The binder in this study, a 123-residue nanobody, covered a varied surface on a YheE family protein from Bacillales: a loop bearing two phenylalanines, an exposed strand edge with hydrophobic neighbours, and the acidic face of a helix.

Target sequence: MLTNFNIEKILFKNQFSERYQFVLDVKGNEFKGLYHNGEITWFNPQPLNYLEEKHLDKVESNVHKKMKKHLVN

Starting nanobody: ELQLVESGGGLVQAGGSLTVSCAASGFNVSGTTMGWSRQAPGKERELVAMIFPDGRADYADTVEGRFTISRDNAKNTLYLQMNSLKPEDTAMYYCVAMMRVRYRGSPTRFAYWGQGTQVTVSG

The two are predicted to dock like this:
């Protein structure tokens, strides 16, 4: 289960590749990534080095839900 | 096996130009979304340019019109041409590769970057 989800900044605003940089915590580890057009790109540290694939699936599902809520307003 | 090695950094006077390079191995630059980020002392890392597999490039407002990202697919190398350099461009410059690592479910990518190359703009 993730906590402390936050959108830190918007990259390339008003350009084709506009991306949302987000941060969150899972099991005491901070992870950062980019959200663009339904795709997630994780920064280092990579979640797969700390989480099983099933757990990462749940984390990514929650990221999608939180981003969908944010983008809908 | 994935490796990104930046080079070409140095000291340059304000108004000058410099090109930094990133030699990649373990993957093909041509098929990969790549970019350049930078981190100045005491500041957060900033992604300043991206180039996509189709060759389209995007830039942060702070460098638009002054920086050009490009690649040489035959040399498997990414470049950042920096013109009209300012003291605020002083930073460690990192090559970034966004690599797909998931085979199930939705596509998931990880961003990898190298050790960086220092660019210092005086004046």
């Amino acid at each position: 289960m993730l906590t402390n989800f936050n959108i830190e900044k918007i990259l390339f605003k008003n350009q084709f590749s506009e991306r949302y940089q987000f941060v969150l915590d899972v099991k005491g580890n901070e992870f950062k990534g980019l959200y663009h057009n339904g795709e997630i790109t994780w920064f280092n540290p990579q979640p797969l080095n700390y989480l099983e694939e099933k757990h990462l699936d749940k984390v990514e599902s929650n990221v999608h839900k939180k981003m969908k809520k944010h983008l809908v307003n | 096996e994935l490796q990104l090695v930046e080079s070409g950094g140095g000291l340059v006077q304000a108004g000058g130009s410099l090109t930094v390079s990133c030699a990649a191995s373990g993957f093909n630059v041509s098929g990969t979304t790549m970019g350049w980020s930078r981190q100045a002392p005491g500041k957060e890392r900033e992604l300043v340019a991206m180039i996509f597999p189709d060759g389209r490039a995007d830039y942060a407002d702070t460098v638009e019109g002054r920086f050009t990202i490009s690649r040489d697919n035959a040399k498997n190398t990414l470049y950042l041409q920096m013109n009209s350099l300012k003291p605020e461009d002083t930073a460690m410059y990192y090559c970034v590769a966004m690599m797909r690592v998931r085979y199930r479910g939705s596509p998931t990518r990880f961003a990898y970057w190298g050790q960086g190359t220092q660019v210092t703009v005086s004046g």

Numbering runs sequentially along each chain, not by an antibody scheme, and residues belong to the binder unless assigned to the target. At the start, the second binding loop, CDR2, lay against target Phe12, Gln15, Phe16 and Ser17. The third, CDR3, paired with the backbone of target Ile40 and Trp42 and reached the helix at target Asp57 and Glu60. Nothing was measured in a laboratory; structures were predicted, and each effect was judged by a computed score.

## Round 1: Positions 109 and 110

Arg109Pro + Phe110Tyr was predicted to impair binding. Arg109 had formed a salt bridge with target Glu39 and backbone hydrogen bonds with target Ile40 and Trp42, while Phe110 rested against target Trp42, Gln46, Pro47 and Leu48. The mutant could not be placed reliably, so its contacts were unknown.

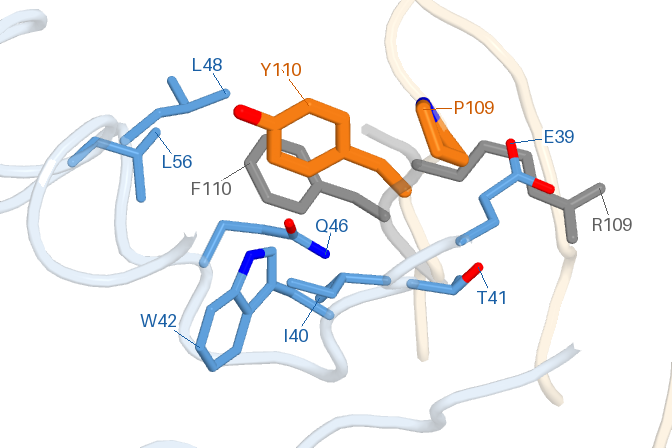
Arg109Pro + Phe110Tyr near target Glu39, Trp42 and Leu48, with old side chains gray, new ones orange and target residues blue. In every panel, a dashed line is a polar contact in that particular model; the text follows the consensus of the predictions, so the two can differ.

## Round 2: Position 109

Arg109Pro alone was also inferior by the score, again without a dependable pose. Proline lacks both arginine's charge and the backbone NH used in strand pairing, so it probably disrupted the attachment to the target's strand edge. The starting nanobody remained the working design.

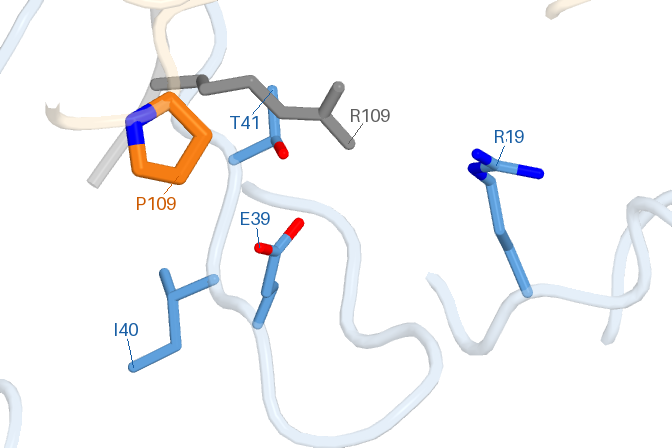
Arg109Pro beside target Arg19, Glu39, Ile40 and Thr41.

## Round 3: Positions 100 and 107

Arg100Leu + Pro107Asn was predicted to improve binding and became the working design. Local contacts did not explain why: before and after, position 100 had no persistent partner and position 107 only grazed target Ile40. Elsewhere, Arg104 gained a salt bridge to target Asp57, and Asp58 a hydrogen bond to the backbone of target Phe16. CDR3 may have settled differently, but neither mutation could be credited alone.

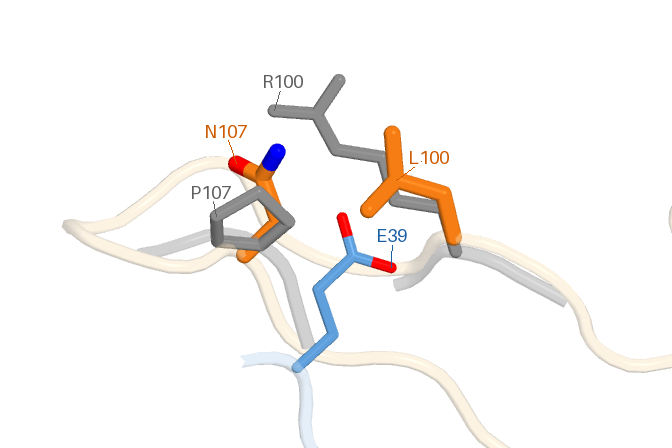
Arg100Leu + Pro107Asn, shown with target Glu39.

## Round 4: Positions 59 and 106

Tyr59Arg + Ser106Asn was superior by the score, and both mutations were kept. Position 59 retained its backbone hydrogen bond to target Gln15, while position 106 exchanged a hydrogen bond with target His64 for packing against it. These modest changes offered no clear explanation.

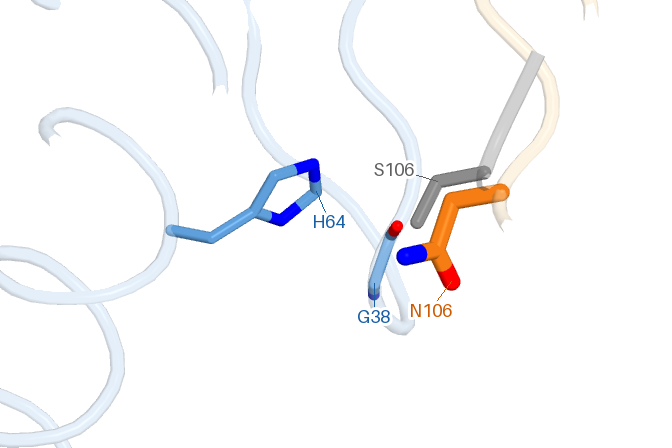
Ser106Asn near target Gly38 and His64.

## Round 5: Position 110

Phe110Tyr left predicted binding essentially unchanged and was not adopted. Either ring lay against target Trp42, Gln46 and Leu48, suggesting that the site had room for a hydroxyl but gained little from it.

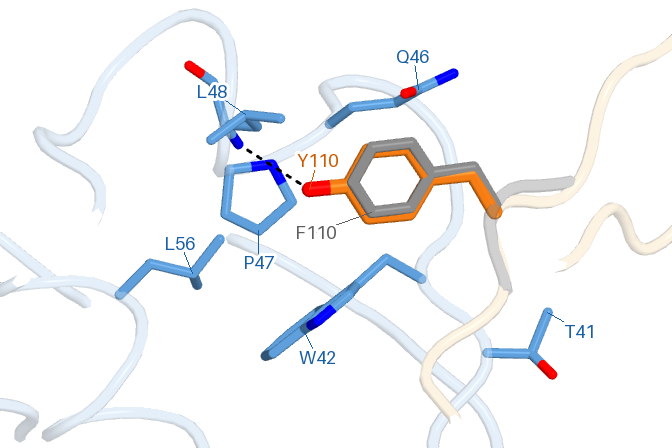
Phe110Tyr among target Trp42, Gln46 and Leu48.

## Round 6: Position 52

With Phe52Asp, the nanobody was predicted to bind much more tightly, and the mutation joined the working design. Phenylalanine had touched target Phe16 and Ser17, whereas aspartate touched only the former. Met50 now reached target Ser17, and Arg102 gained a salt bridge to target Glu53. The smaller side chain may have allowed closer seating. Its charge may also have suited nearby target Arg19, although no salt bridge joined them in this design.

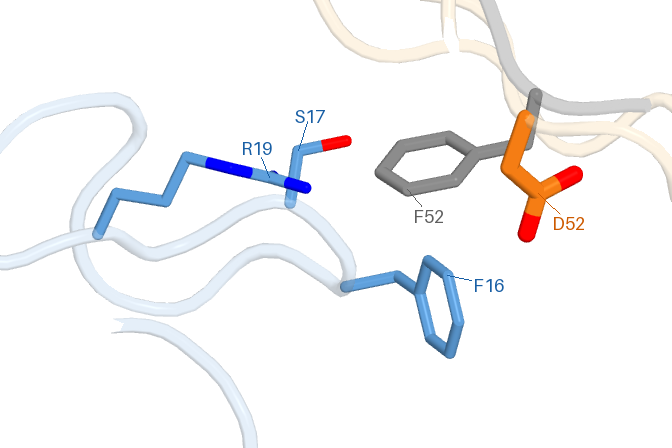
Phe52Asp beside target Phe16, Ser17 and Arg19.

## Round 7: Positions 59 and 110

The Arg59Tyr + Phe110Tyr variant was predicted to bind worse and was set aside. The backbone bond from position 59 to target Gln15 persisted. Ring 110 traded target Phe43 and Asn44 for Leu48, and Arg102 lost its bridge to target Glu53. Round 5 cast suspicion on Arg59Tyr, though the working design had since changed.

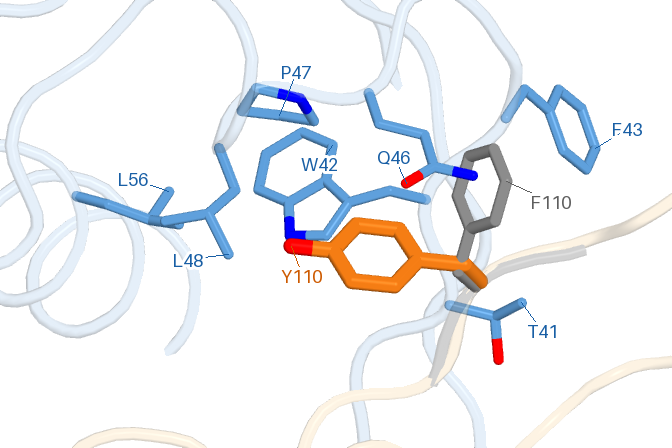
Phe110Tyr with target Trp42, Phe43, Gln46 and Leu48.

## Round 8: Positions 104 and 109

Arg104Pro + Arg109Pro was predicted to impair binding severely. The two arginines had formed salt bridges with the target's helix (Glu53 and Asp57) and strand (Glu39), respectively. No trustworthy pose emerged, as with Arg109Pro alone, so the share due to Arg104Pro was unclear.

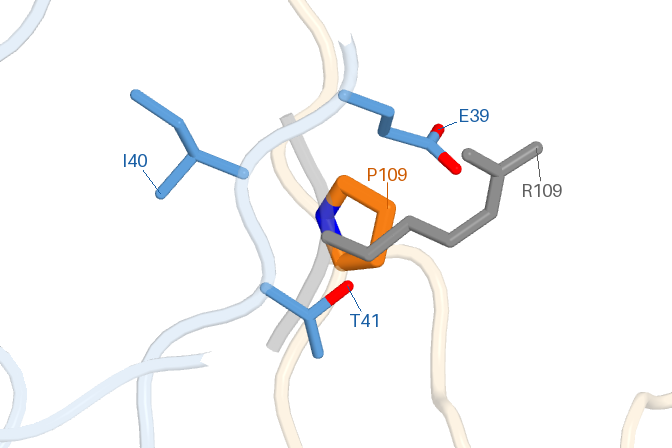
Arg109Pro against target Glu39, Ile40 and Thr41.

## Round 9: Positions 101 and 109

Val101Arg + Arg109Pro was far inferior by the score. Val101 had made no lasting contact, whereas Arg109 had paired with the target strand. The complex was again uncertain, suggesting that an arginine elsewhere in CDR3 could not make up for proline at 109.

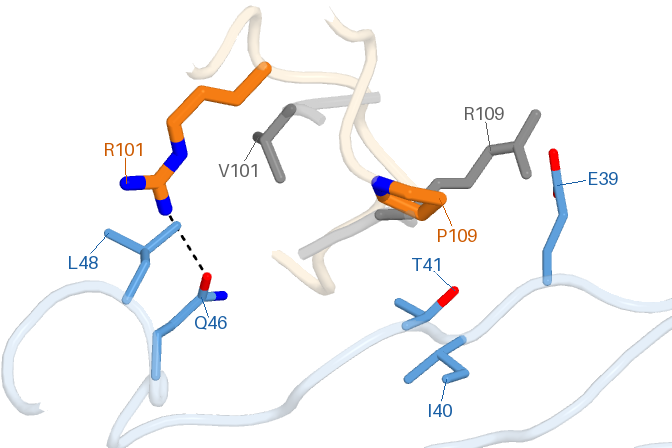
Val101Arg + Arg109Pro with target Glu39, Ile40, Gln46 and Leu48.

## Round 10: Position 98

Met98Phe made no appreciable difference to predicted binding, and methionine stayed. The ring preserved contact with target Thr41 and also reached target Arg19 and Leu34. Touching more of the surface was not in itself an advantage.

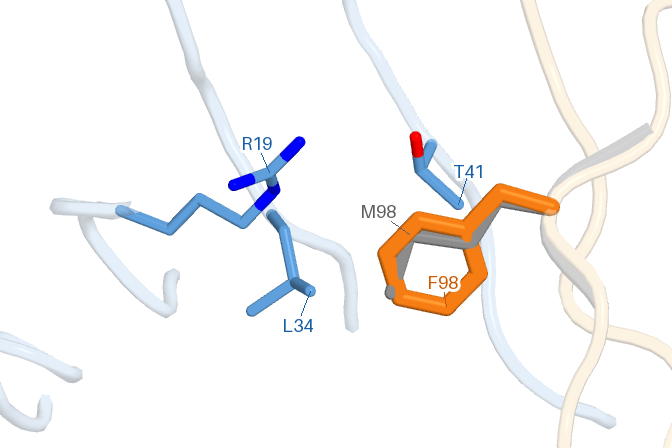
Met98Phe near target Arg19, Leu34 and Thr41.

## Round 11: Position 104

The Arg104Pro variant was predicted to bind more weakly. Arginine had bridged to target Glu53 and Asp57, but proline merely brushed the former. Arg102 also lost its contacts with target Glu53, Leu56 and Asp57. New packing by Tyr103 on target Leu48 and Glu53 apparently could not replace charge pairing along the helix.

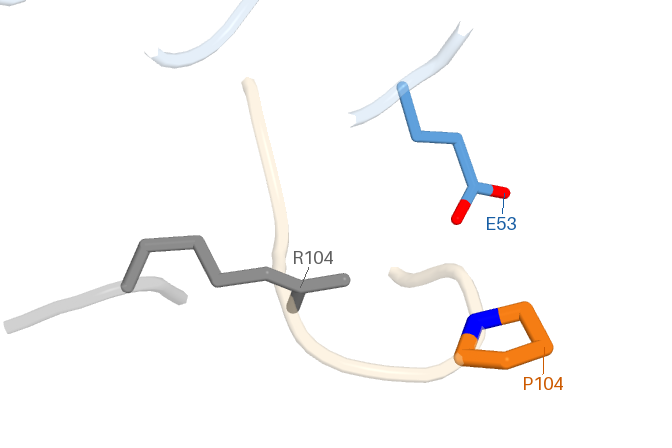
Arg104Pro near target Glu53, with the old binder overlaid on the new pose.

## Round 12: Positions 98 and 109

For Met98Phe + Arg109Pro, predicted binding was much worse. Both original residues had rested on target Thr41, but the mutant had no reliable placement. Since Met98Phe alone was neutral, the proline was the likely cause, presumably through disrupted strand pairing.

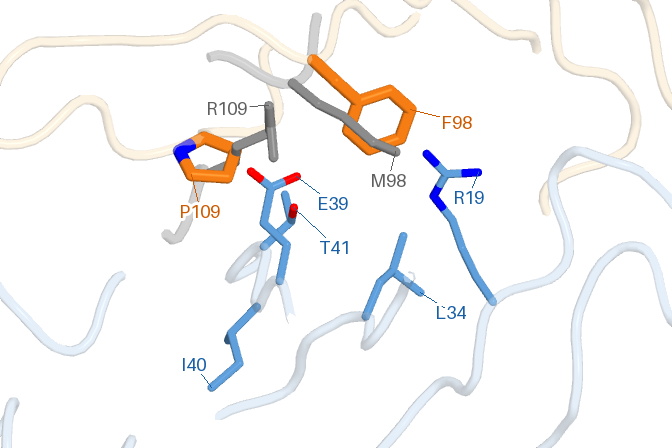
Met98Phe + Arg109Pro with target Arg19, Leu34, Glu39 and Thr41.

## Round 13: Positions 101 and 105

Val101Arg + Gly105Thr was predicted to impair binding. Neither position had engaged the target consistently, and Thr105 still did not. Arg101 hydrogen-bonded to target Gln46 and leaned on target Leu48, while Asn107 gained a backbone bond to target Ile40. However, Arg102 lost target Leu56, Asp57 and Glu60, which probably outweighed those gains.

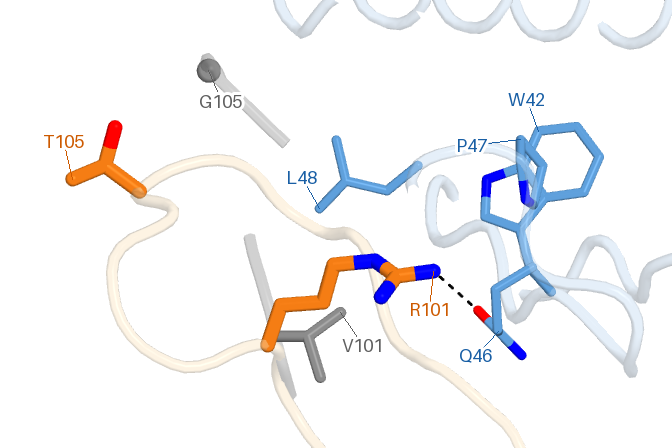
Val101Arg + Gly105Thr with target Trp42, Gln46 and Leu48.

## Round 14: Positions 104 and 108

With Arg104Pro + Thr108Ile, the nanobody was predicted to bind far more weakly. The helix contacts lost in round 11 disappeared again, and position 108 gave up its hydrogen bond to target Glu60 for packing on target Leu48 and Leu56. The drop exceeded that of Arg104Pro alone, suggesting that hydrophobic contact was a poor substitute for threonine's hydroxyl.

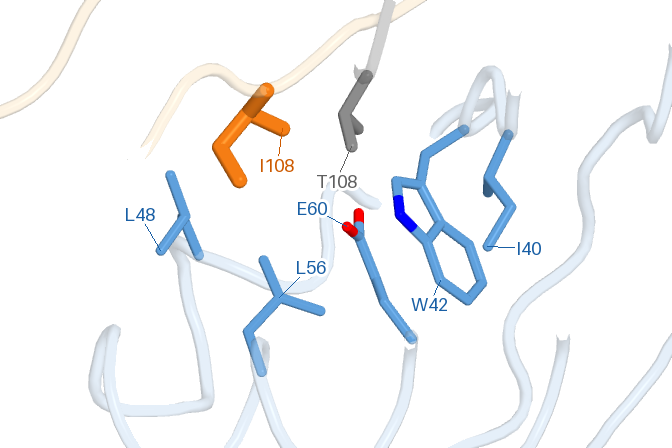
Thr108Ile among target Leu48, Leu56 and Glu60.

## Round 15: Position 110

Phe110Tyr, now tried alone in the design carrying Asp52, was about level by the score. Tyrosine kept target Trp42 and Gln46, left target Phe43 and Asn44, and contacted target Leu48, hydrogen-bonding to its backbone. The exchange seemed even, and Phe110 was retained. This also strengthened the case against Arg59Tyr in round 7.

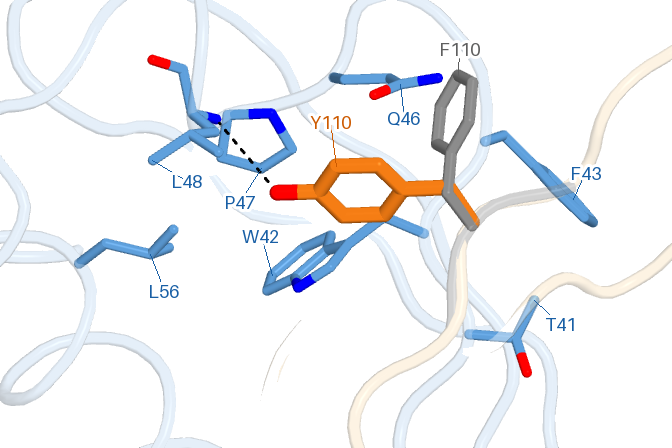
Phe110Tyr beside target Trp42, Phe43, Gln46 and Leu48.

## Round 16: Positions 59 and 101

Arg59Tyr + Val101Arg was inferior by the score. Position 59 kept its backbone bond to target Gln15, and Arg101 again reached target Gln46 and Leu48. Tyr103 gained contacts on the helix as Arg102 lost target Glu53, Leu56 and Asp57. The resemblance to round 13 suggested that Arg101 displaced its neighbour, but neither mutation was isolated.

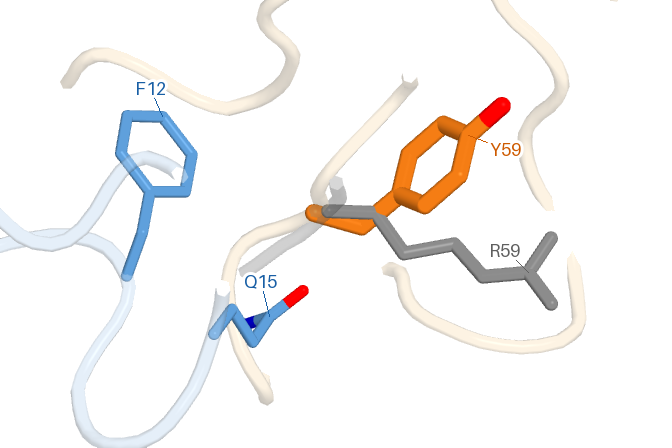
Arg59Tyr near target Phe12 and Gln15.

## Round 17: Positions 108 and 110

Thr108Asn + Phe110Tyr was predicted to impair binding greatly. Asn108 scarcely reached target Glu60, threonine's hydrogen-bond partner, and ring 110 kept only target Gln46. Arg102 again lost most of its helix contacts. Because Phe110Tyr alone was neutral, Thr108Asn was implicated. The site probably required both threonine's hydroxyl and its compact branched shape, which neither asparagine nor isoleucine combines.

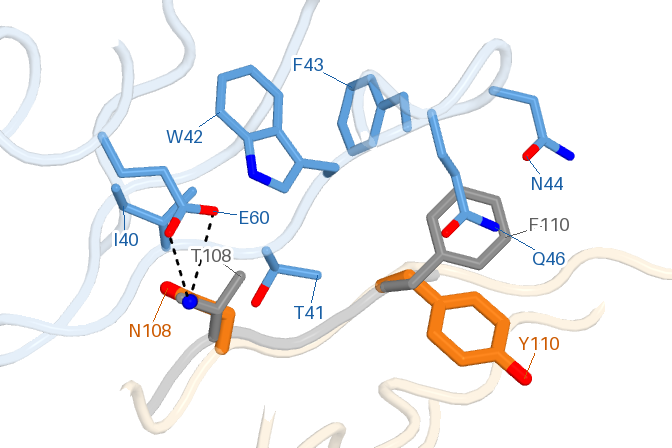
Thr108Asn + Phe110Tyr with target Trp42, Gln46 and Glu60.

## Round 18: Positions 58 and 107

The Asp58Tyr + Asn107Arg variant was predicted to bind worse. Tyr58 still lay against target Phe12, Gln15 and Ser17 but lacked aspartate's hydrogen bonds to target Ser17 and the backbone of target Phe16. Arg107 replaced a hydrogen bond to target Glu39 with a salt bridge, and Asp52 gained a bridge to target Arg19. The lost loop bonds may have mattered more, although the mutations were not tested separately.

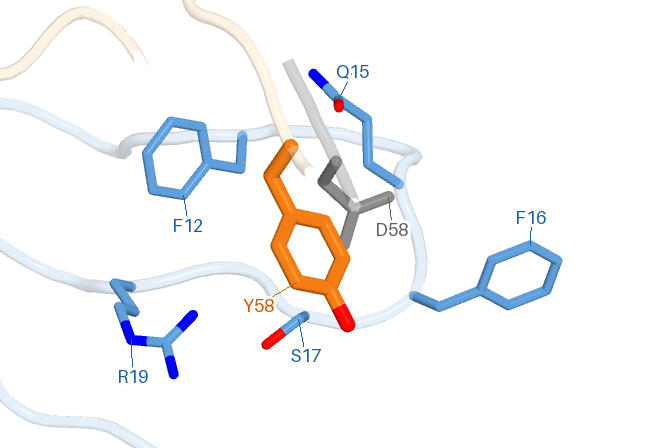
Asp58Tyr against target Phe12, Gln15, Phe16 and Ser17.

## The resulting design

The best design carried Phe52Asp + Tyr59Arg + Arg100Leu + Ser106Asn + Pro107Asn, from rounds 3, 4 and 6. It had a confidently modelled interface and was predicted to bind much more tightly than the starting nanobody.

Final sequence: ELQLVESGGGLVQAGGSLTVSCAASGFNVSGTTMGWSRQAPGKERELVAMIDPDGRADRADTVEGRFTISRDNAKNTLYLQMNSLKPEDTAMYYCVAMMLVRYRGNNTRFAYWGQGTQVTVSG

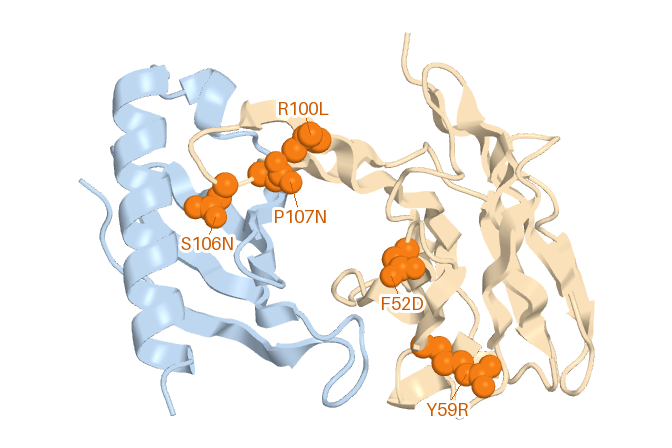
The whole final complex, with the target pale blue, the binder pale orange and the mutated side chains as orange spheres.

The predictions favored a binder that held three parts of this target together. At the strand edge, Arg109 and Ala111 supplied backbone pairing, with either phenylalanine or tyrosine between them. At the acidic helix, positive side chains at 102 and 104 met the target's carboxylates, and threonine at 108 bonded to target Glu60. At the loop, Leu47 and Met50 covered target Phe12, Asp58 accepted hydrogen bonds, and aspartate was preferred to phenylalanine at 52. Arginine also appeared preferable to tyrosine at 59, for reasons the contacts did not reveal.

The predictions disfavored proline at 109 or 104, and isoleucine or asparagine at 108 in the combinations tried. Extra contacts brought no predicted benefit when they came at the cost of Arg102's hold on the helix or Asp58's hydrogen bonds to the loop.